User: The target is a GyrI-like small molecule binding domain-containing protein from the Parcubacteria group.

Target sequence: MAREKVEIFHEHFTYTDEKENARYGVQQQYNKWMEDNGGKINVIDRQFHSSPGNVDITLYYSKKESEKTKKRDK

Starting binder: SNPNPYVDPELDLFVFEQRVKYIQVLDKRLSAIAPEKDKEILLSLQALFQEAIKNRDQVLLRKVIRLFHKEIKKVEAAQ

A model of the two together, with the target as the first chain:
């Protein structure tokens, strides 16, 4: 089903005149998402990319199976 | 007490280095174009930058980036 998923976190280091919804940096975005979701996922890979004034972190993950799914076949 | 328990040291270091590298570019740019009357502001920005590096203060680094951009825009508009 949703075996491999991707989440992308990005930050422009320039002014955020159009992106006021980016209220915190890419580390804070990633850390908050992982605080909320990290216990529910398996991290497959992370890729860090940069260009002048930009940083992207790409997280490849899968959801952990629940105990109900593991014990009950159906 | 403890910071975010989901701290990723590799990510933190990568982003820290990219912010520092970018501010170094902005510092060179502003240093090259700033007229004498703006040298006090430049020195203040450089001091904030060094404080952010010393303390590993990434929130301050982001603020320093915005302040350098603002000053560069102001100086460029006056030329």
């Amino acid at each position: 089903m949703a075996r491999e998923k991707v989440e992308i976190f990005h930050e422009h280091f320039t002014y955020t005149d159009e992106k006021e919804n980016a209220r915190y940096g890419v580390q804070q975005q990633y850390n908050k998402w992982m605080e909320d979701n990290g216990g529910k996922i398996n991290v497959i890979d992370r890729q860090f990319h940069s260009s002048p004034g930009n940083v992207d972190i790409t997280l490849y993950y899968s959801k952990k199976e629940s105990e109900k799914t593991k014990k009950r076949d159906k | 007490s403890n910071p975010n328990p989901y701290v990723d040291p590799e990510l933190d270091l990568f982003v820290f280095e990219q912010r520092v590298k970018y501010i170094q570019v902005l510092d060179k740019r502003l240093s090259a174009i700033a007229p004498e009357k703006d040298k006090e502001i430049l020195l203040s920005l450089q001091a904030l930058f060094q404080e952010a590096i010393k303390n590993r203060d990434q929130v301050l680094l982001r603020k320093v980036i915005r302040l350098f951009h603002k000053e560069i825009k102001k100086v460029e508009a006056a030329q």

Advisor: All structures and binding changes here are computed predictions, with no measurement to confirm them.

User: Phe14, in the binder's first helix, rests against target Phe48, His49 and Val55. What happens to affinity when F14Q is introduced?

Advisor: Predicted affinity falls. The variant cannot be placed reliably on the target, probably because a polar amide is a poor substitute for a ring on this largely hydrophobic strand surface.

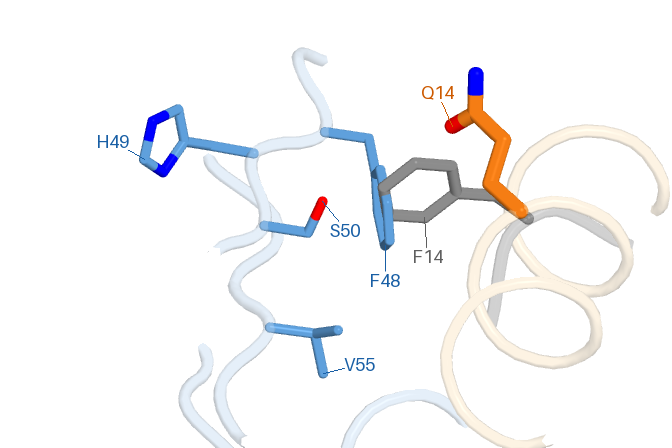
F14Q near target Phe48, His49, Ser50 and Val55, with the old side chain gray, the new one orange and target residues blue. Here and below, any dashes link polar atoms that lie close in one sampled model; only those that persist from model to model count as bonds in the text.

User: Binder Asn4 grazes target Asn31 and Glu35, while Tyr22 lies against target Phe13, Pro52 and Gly53. Would N4L with Y22E make the binder better?

Advisor: Probably not; it looks unchanged. Leu4 finds no lasting contact and Glu22 keeps only Phe13, so the ring's contacts with Pro52 and Gly53 seem dispensable.

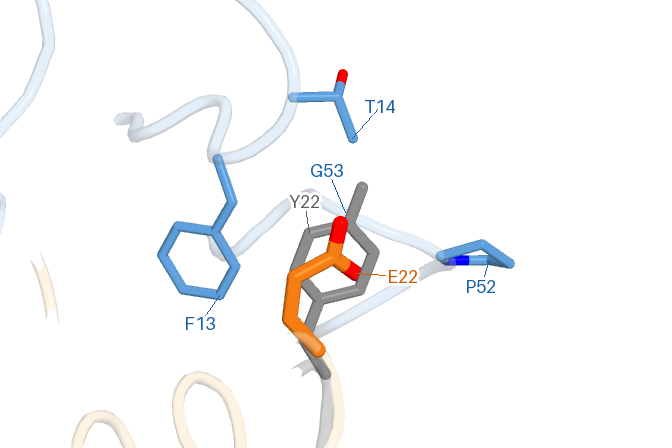
Y22E beside target Phe13, Pro52 and Gly53.

User: Binder Tyr6 touches target Met34 and Glu35 and hydrogen-bonds to the backbone of Gly38 and Gly39. Binder Asp12 hydrogen-bonds to target Gln27. Is the Y6F, D12Q variant worth pursuing?

Advisor: Not for binding; it's predicted to be unchanged. Phe6 keeps Met34 and Glu35, and Gln12 still touches Gln27. The hydrogen bonds vanish, suggesting they add little.

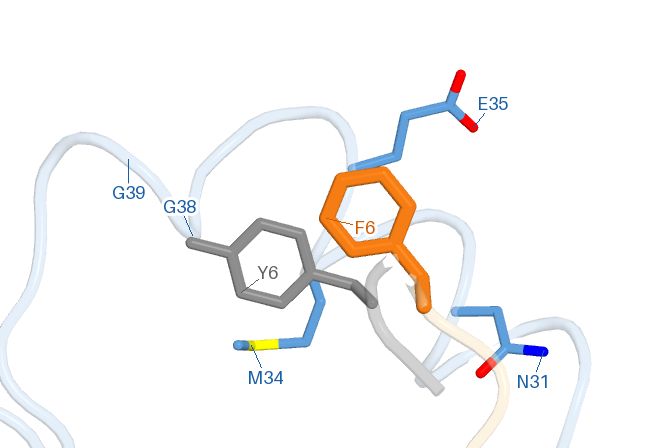
Y6F near target Met34, Glu35, Gly38 and Gly39.

User: Binder Leu11 sits on target Tyr30 and Ile57, Asp12 bonds to Gln27, Val15 meets Val26 and Gln27, and Arg66 touches Tyr15. Tell me what L11A, D12E, V15L and R66N together do to affinity.

Advisor: They lower it sharply in the prediction, leaving no dependable binding arrangement. Alanine may underfill the hydrophobic site and leucine may crowd its neighbors, but no single mutation can be blamed.

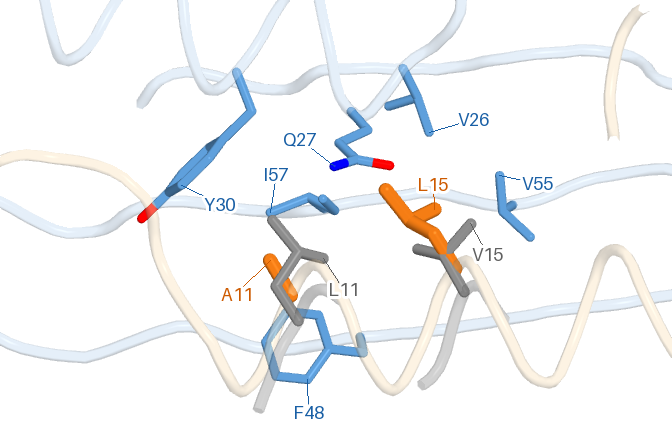
V15L and L11A near target Val26, Gln27, Tyr30 and Ile57.

User: Binder Glu10 forms a salt bridge with target Arg46 and touches Phe48. In the binder's third helix, Gln58 brushes target Gln27, Arg62 pairs with Glu11, and His69 touches Thr14. What happens with E10W, Q58M, R62N and H69F?

Advisor: Computed affinity falls, and the binder's position becomes uncertain. Removing the charged partners of both Arg46 and Glu11 is a plausible cause.

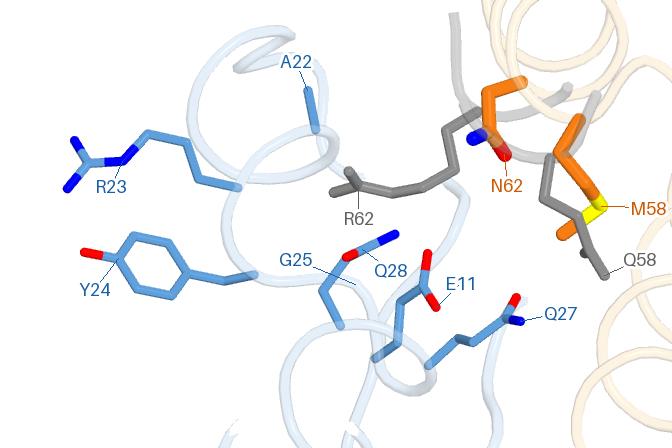
R62N and Q58M near target Glu11, Arg23, Gly25 and Gln27.

User: Binder Arg19 pairs with target Glu11, touches Phe13 and hydrogen-bonds to Gln27, while Lys70 has no stable contact. Would R19E and K70I help, combined with E10W and Y22W at the Arg46 and Pro52 contacts?

Advisor: Probably not; it looks worse. No convincing complex emerges. Glu19 could repel target Glu11, though either bulky tryptophan might also interfere.

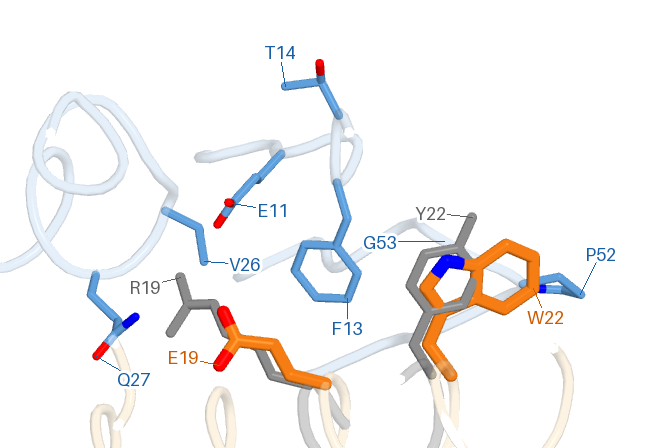
Y22W and R19E near target Glu11, Phe13, Gln27 and Pro52.

User: Binder Arg19 and Tyr22 both touch target Phe13, His69 meets Thr14, and Lys73 has no regular partner. Is the R19Y, Y22G, H69Q, K73A variant worth pursuing?

Advisor: No, it's predicted to bind far worse, with no trustworthy placement. Glycine removes a side chain and may loosen the first helix, but this combination can't judge each mutation separately.

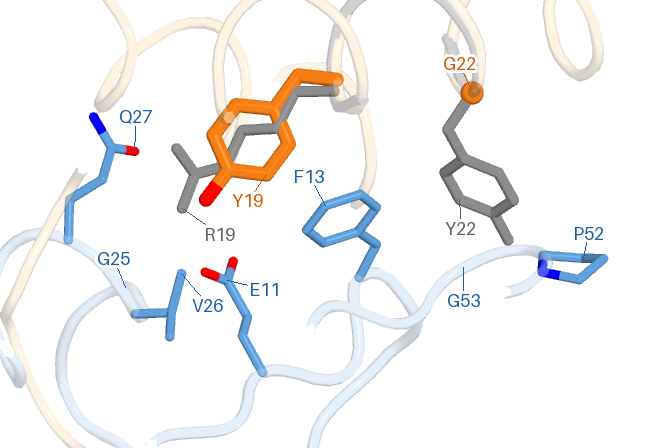
R19Y and Y22G laid onto the parent's pose, near target Glu11, Phe13, Pro52 and Gly53.

User: Tell me what E10F with Q58Y does, replacing the binder's salt bridge to target Arg46 and its light touch on Gln27.

Advisor: It lowers predicted affinity, and the docking is unresolved. Every variant with an aromatic residue at binder position 10 has fared worse, hinting that bulk is unwelcome there, though each carries other mutations.

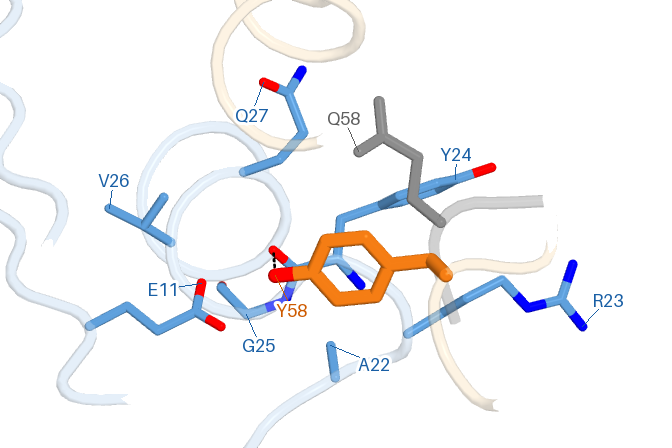
Q58Y near target Glu11, Gly25, Val26 and Gln27.

User: What happens with E10D alone, which shortens the binder acid touching target Arg46 and Phe48?

Advisor: Modelled affinity holds steady. Asp10 loses the salt bridge and only skims Phe48. That bridge seems optional, perhaps because binder Asp8 also pairs with Arg46.

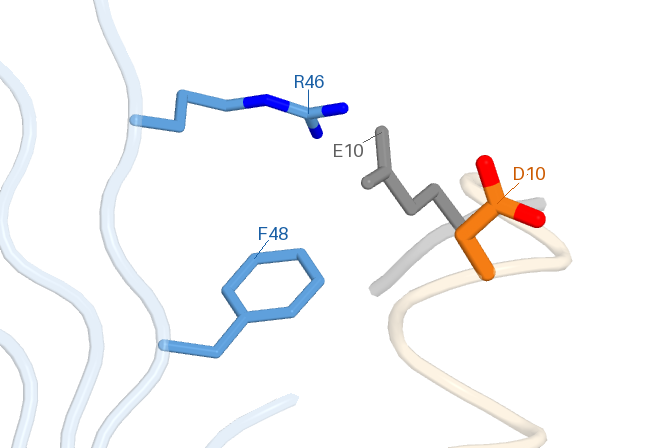
E10D beside target Arg46 and Phe48.

User: Binder Arg66 leans on target Tyr15. Would R66G make the binder better?

Advisor: Probably not; it looks unchanged. Gly66 gives up Tyr15 and just grazes Thr16, so the arginine apparently contributes little.

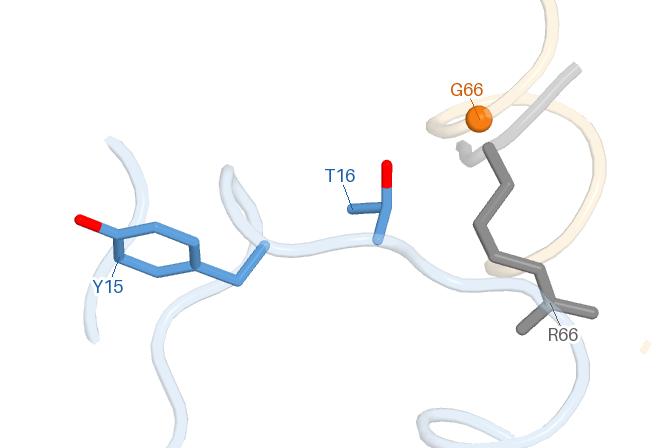
R66G beside target Tyr15 and Thr16.

User: The parent is still the starting design. Its Leu11 contacts target Tyr30 and Ile57, Arg66 contacts Tyr15, and His69 contacts Thr14. Its Gln18 touches target Phe13 and Val55 and hydrogen-bonds to Ser50. Is the L11V, Q18A, R66F, H69Q variant worth pursuing?

Advisor: Yes, it's predicted to bind better and becomes the parent. Val11 adds target Gln27 and Phe48, Ala18 keeps only Phe13, and binder Phe14 gains Ser50. Phe66 meets target Tyr15, and Gln69 hydrogen-bonds to the Phe13 backbone. Smaller side chains may seat the first helix more snugly while the third grips the target's loop, but the credit is shared.

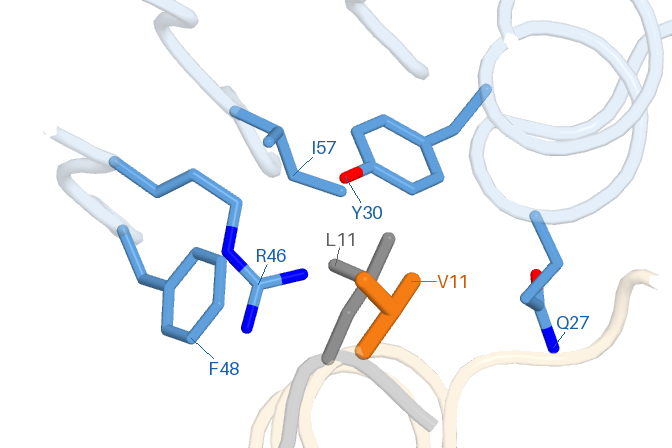
L11V among target Gln27, Tyr30, Phe48 and Ile57.

User: Binder Asn2 has no lasting contact, and Arg19 still pairs with target Glu11 and touches Phe13. Tell me what N2P with R19Y does.

Advisor: It raises predicted affinity, and both mutations carry forward. Pro2 stays off the target. Tyr19 hydrogen-bonds to Glu11 and lies against both Glu11 and Phe13, while binder Ala18 shifts from Phe13 to Val55. Tyrosine likely suits a site offering both an acid and a ring.

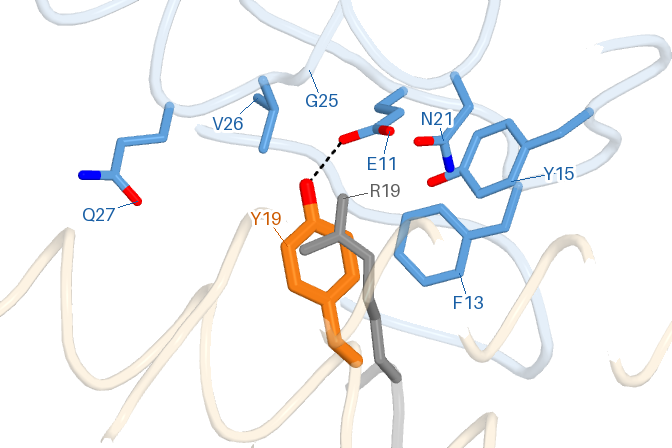
R19Y near target Glu11, Phe13 and Gln27.

User: What happens when Y19R alone replaces that tyrosine against target Glu11 and Phe13?

Advisor: Predicted affinity falls. The salt bridge returns, but binder Ala18 loses target Val55 and Arg62 loses its hydrogen bonding to Asn21. This isolates tyrosine's advantage, probably a better fit, and suggests that round seven's loss came from its companions or their combination.

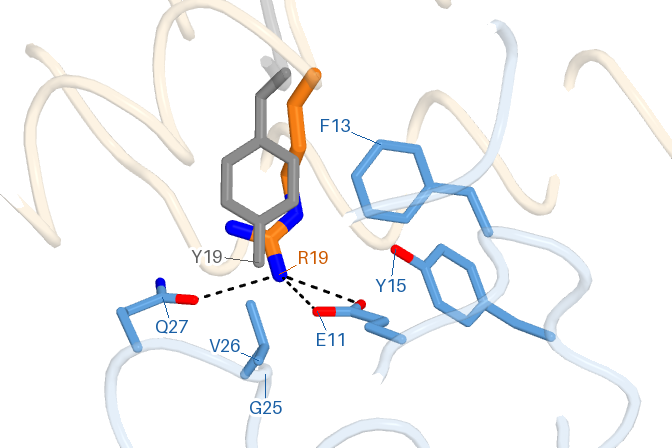
Y19R near target Glu11, Phe13 and Gln27.

User: Binder Phe66 touches target Tyr15 and Asp17, and Gln69 bonds to the Phe13 backbone. Would reverting them with F66R and Q69H help?

Advisor: Probably not; it looks far worse. The binder no longer settles into a credible position. The pair appears important for holding this loop, though their separate shares are unknown.

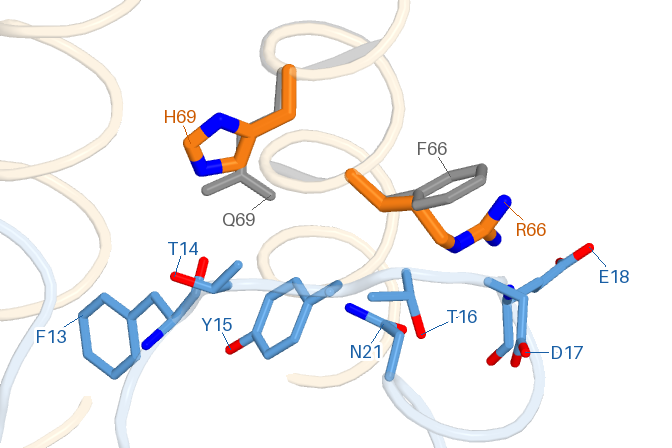
F66R and Q69H laid onto the parent's pose, near target Phe13, Thr14, Tyr15 and Asp17.

User: Binder Glu17, in the first helix, makes no consistent target contact. Is E17Q worth pursuing?

Advisor: Yes, it's expected to bind better and becomes the parent. Gln17 also stays clear of the target. Elsewhere, binder Phe14 gains target Ile57 and Tyr19 gains Val55, while the third helix loses some loop contacts. Removing the charge may act indirectly; the contacts don't explain the gain.

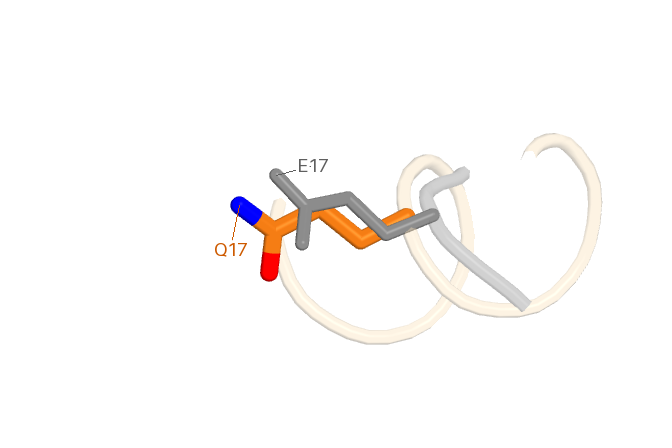
E17Q, with no target residue close enough to draw.

User: Binder Tyr22 still lies on target Phe13, Pro52 and Gly53, and Gln58 brushes Gln27. Tell me what Y22R with Q58N does.

Advisor: It raises computed affinity, and both are kept. Arg22 makes only glancing contacts, while Asn58 hydrogen-bonds to Gln27. Binder Gln69 gains Tyr15 and a bond to the Thr14 backbone. The shorter amide may meet Gln27 at a better angle, but neither mutation is tested alone.

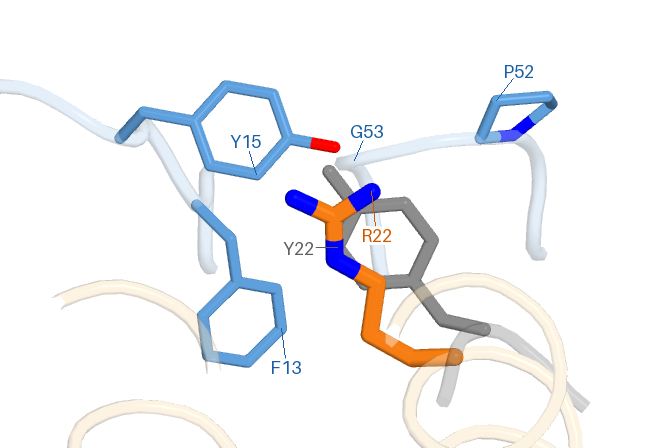
Y22R near target Phe13, Tyr15, Pro52 and Gly53.

User: Binder Leu26 rests on target Tyr15, which Arg29 lightly touches. What happens with L26E and R29M?

Advisor: Predicted affinity falls, so the parent stays. Neither new residue holds a target contact, binder Phe66 loses Phe13, and Gln69 loses its Thr14 bond. Tyr15's ring probably prefers leucine to a charged neighbor, though R29M may contribute.

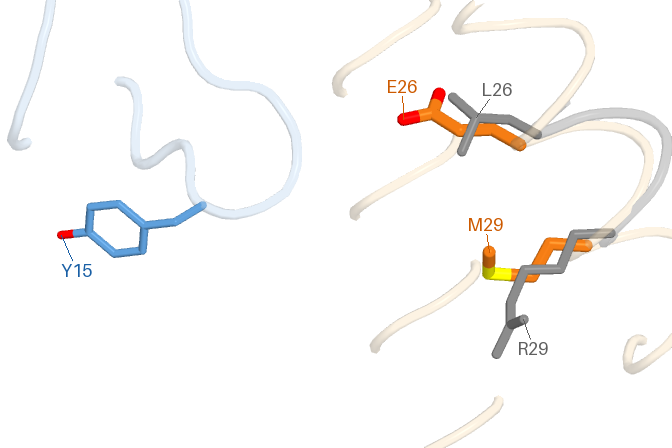
R29M and L26E beside target Tyr15.

User: Which design is best overall?

Advisor: The one from round sixteen, carrying N2P, L11V, E17Q, Q18A, R19Y, Y22R, Q58N, R66F and H69Q. It is predicted to bind far better than the start, with a confidently modelled interface.

Final sequence: SPPNPYVDPEVDLFVFQAYVKRIQVLDKRLSAIAPEKDKEILLSLQALFQEAIKNRDNVLLRKVIFLFQKEIKKVEAAQ

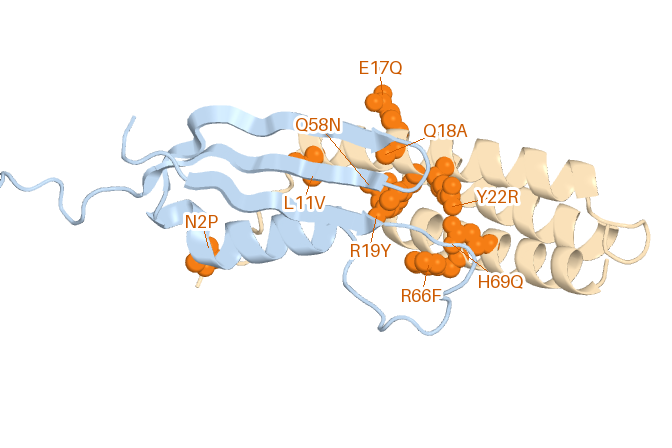
The final complex, with the target pale blue, the binder pale orange and side chains that differ from the start as orange spheres.

User: What does this target want from a binder?

Advisor: The predictions favor hydrophobic contact along the binder's first helix: an aromatic Phe14 on target Phe48, Val55 and Ile57, flanked by compact Val11, Val15 and Ala18. Binder position 19 favors tyrosine, serving both target Glu11 and Phe13, and position 17 favors glutamine over glutamate.

At the target's Phe13 to Tyr15 loop, they favor nonpolar Leu26, Ile65, Phe66 and Ile72 on the binder, with Gln69 bonding to the target backbone. Binder Arg62 complements target Glu11, Asp12 and Asn58 bond to Gln27, and the acids at 8 and 10 face Arg46, although the bridge from 10 seems expendable.

The predictions argue against glutamine at binder position 14, arginine at 19, and reverting 66 and 69 together. With less certainty, because they appear only in combinations, they also disfavor aromatics at 10, alanine at 11, glycine at 22, and acids at 19 or 26.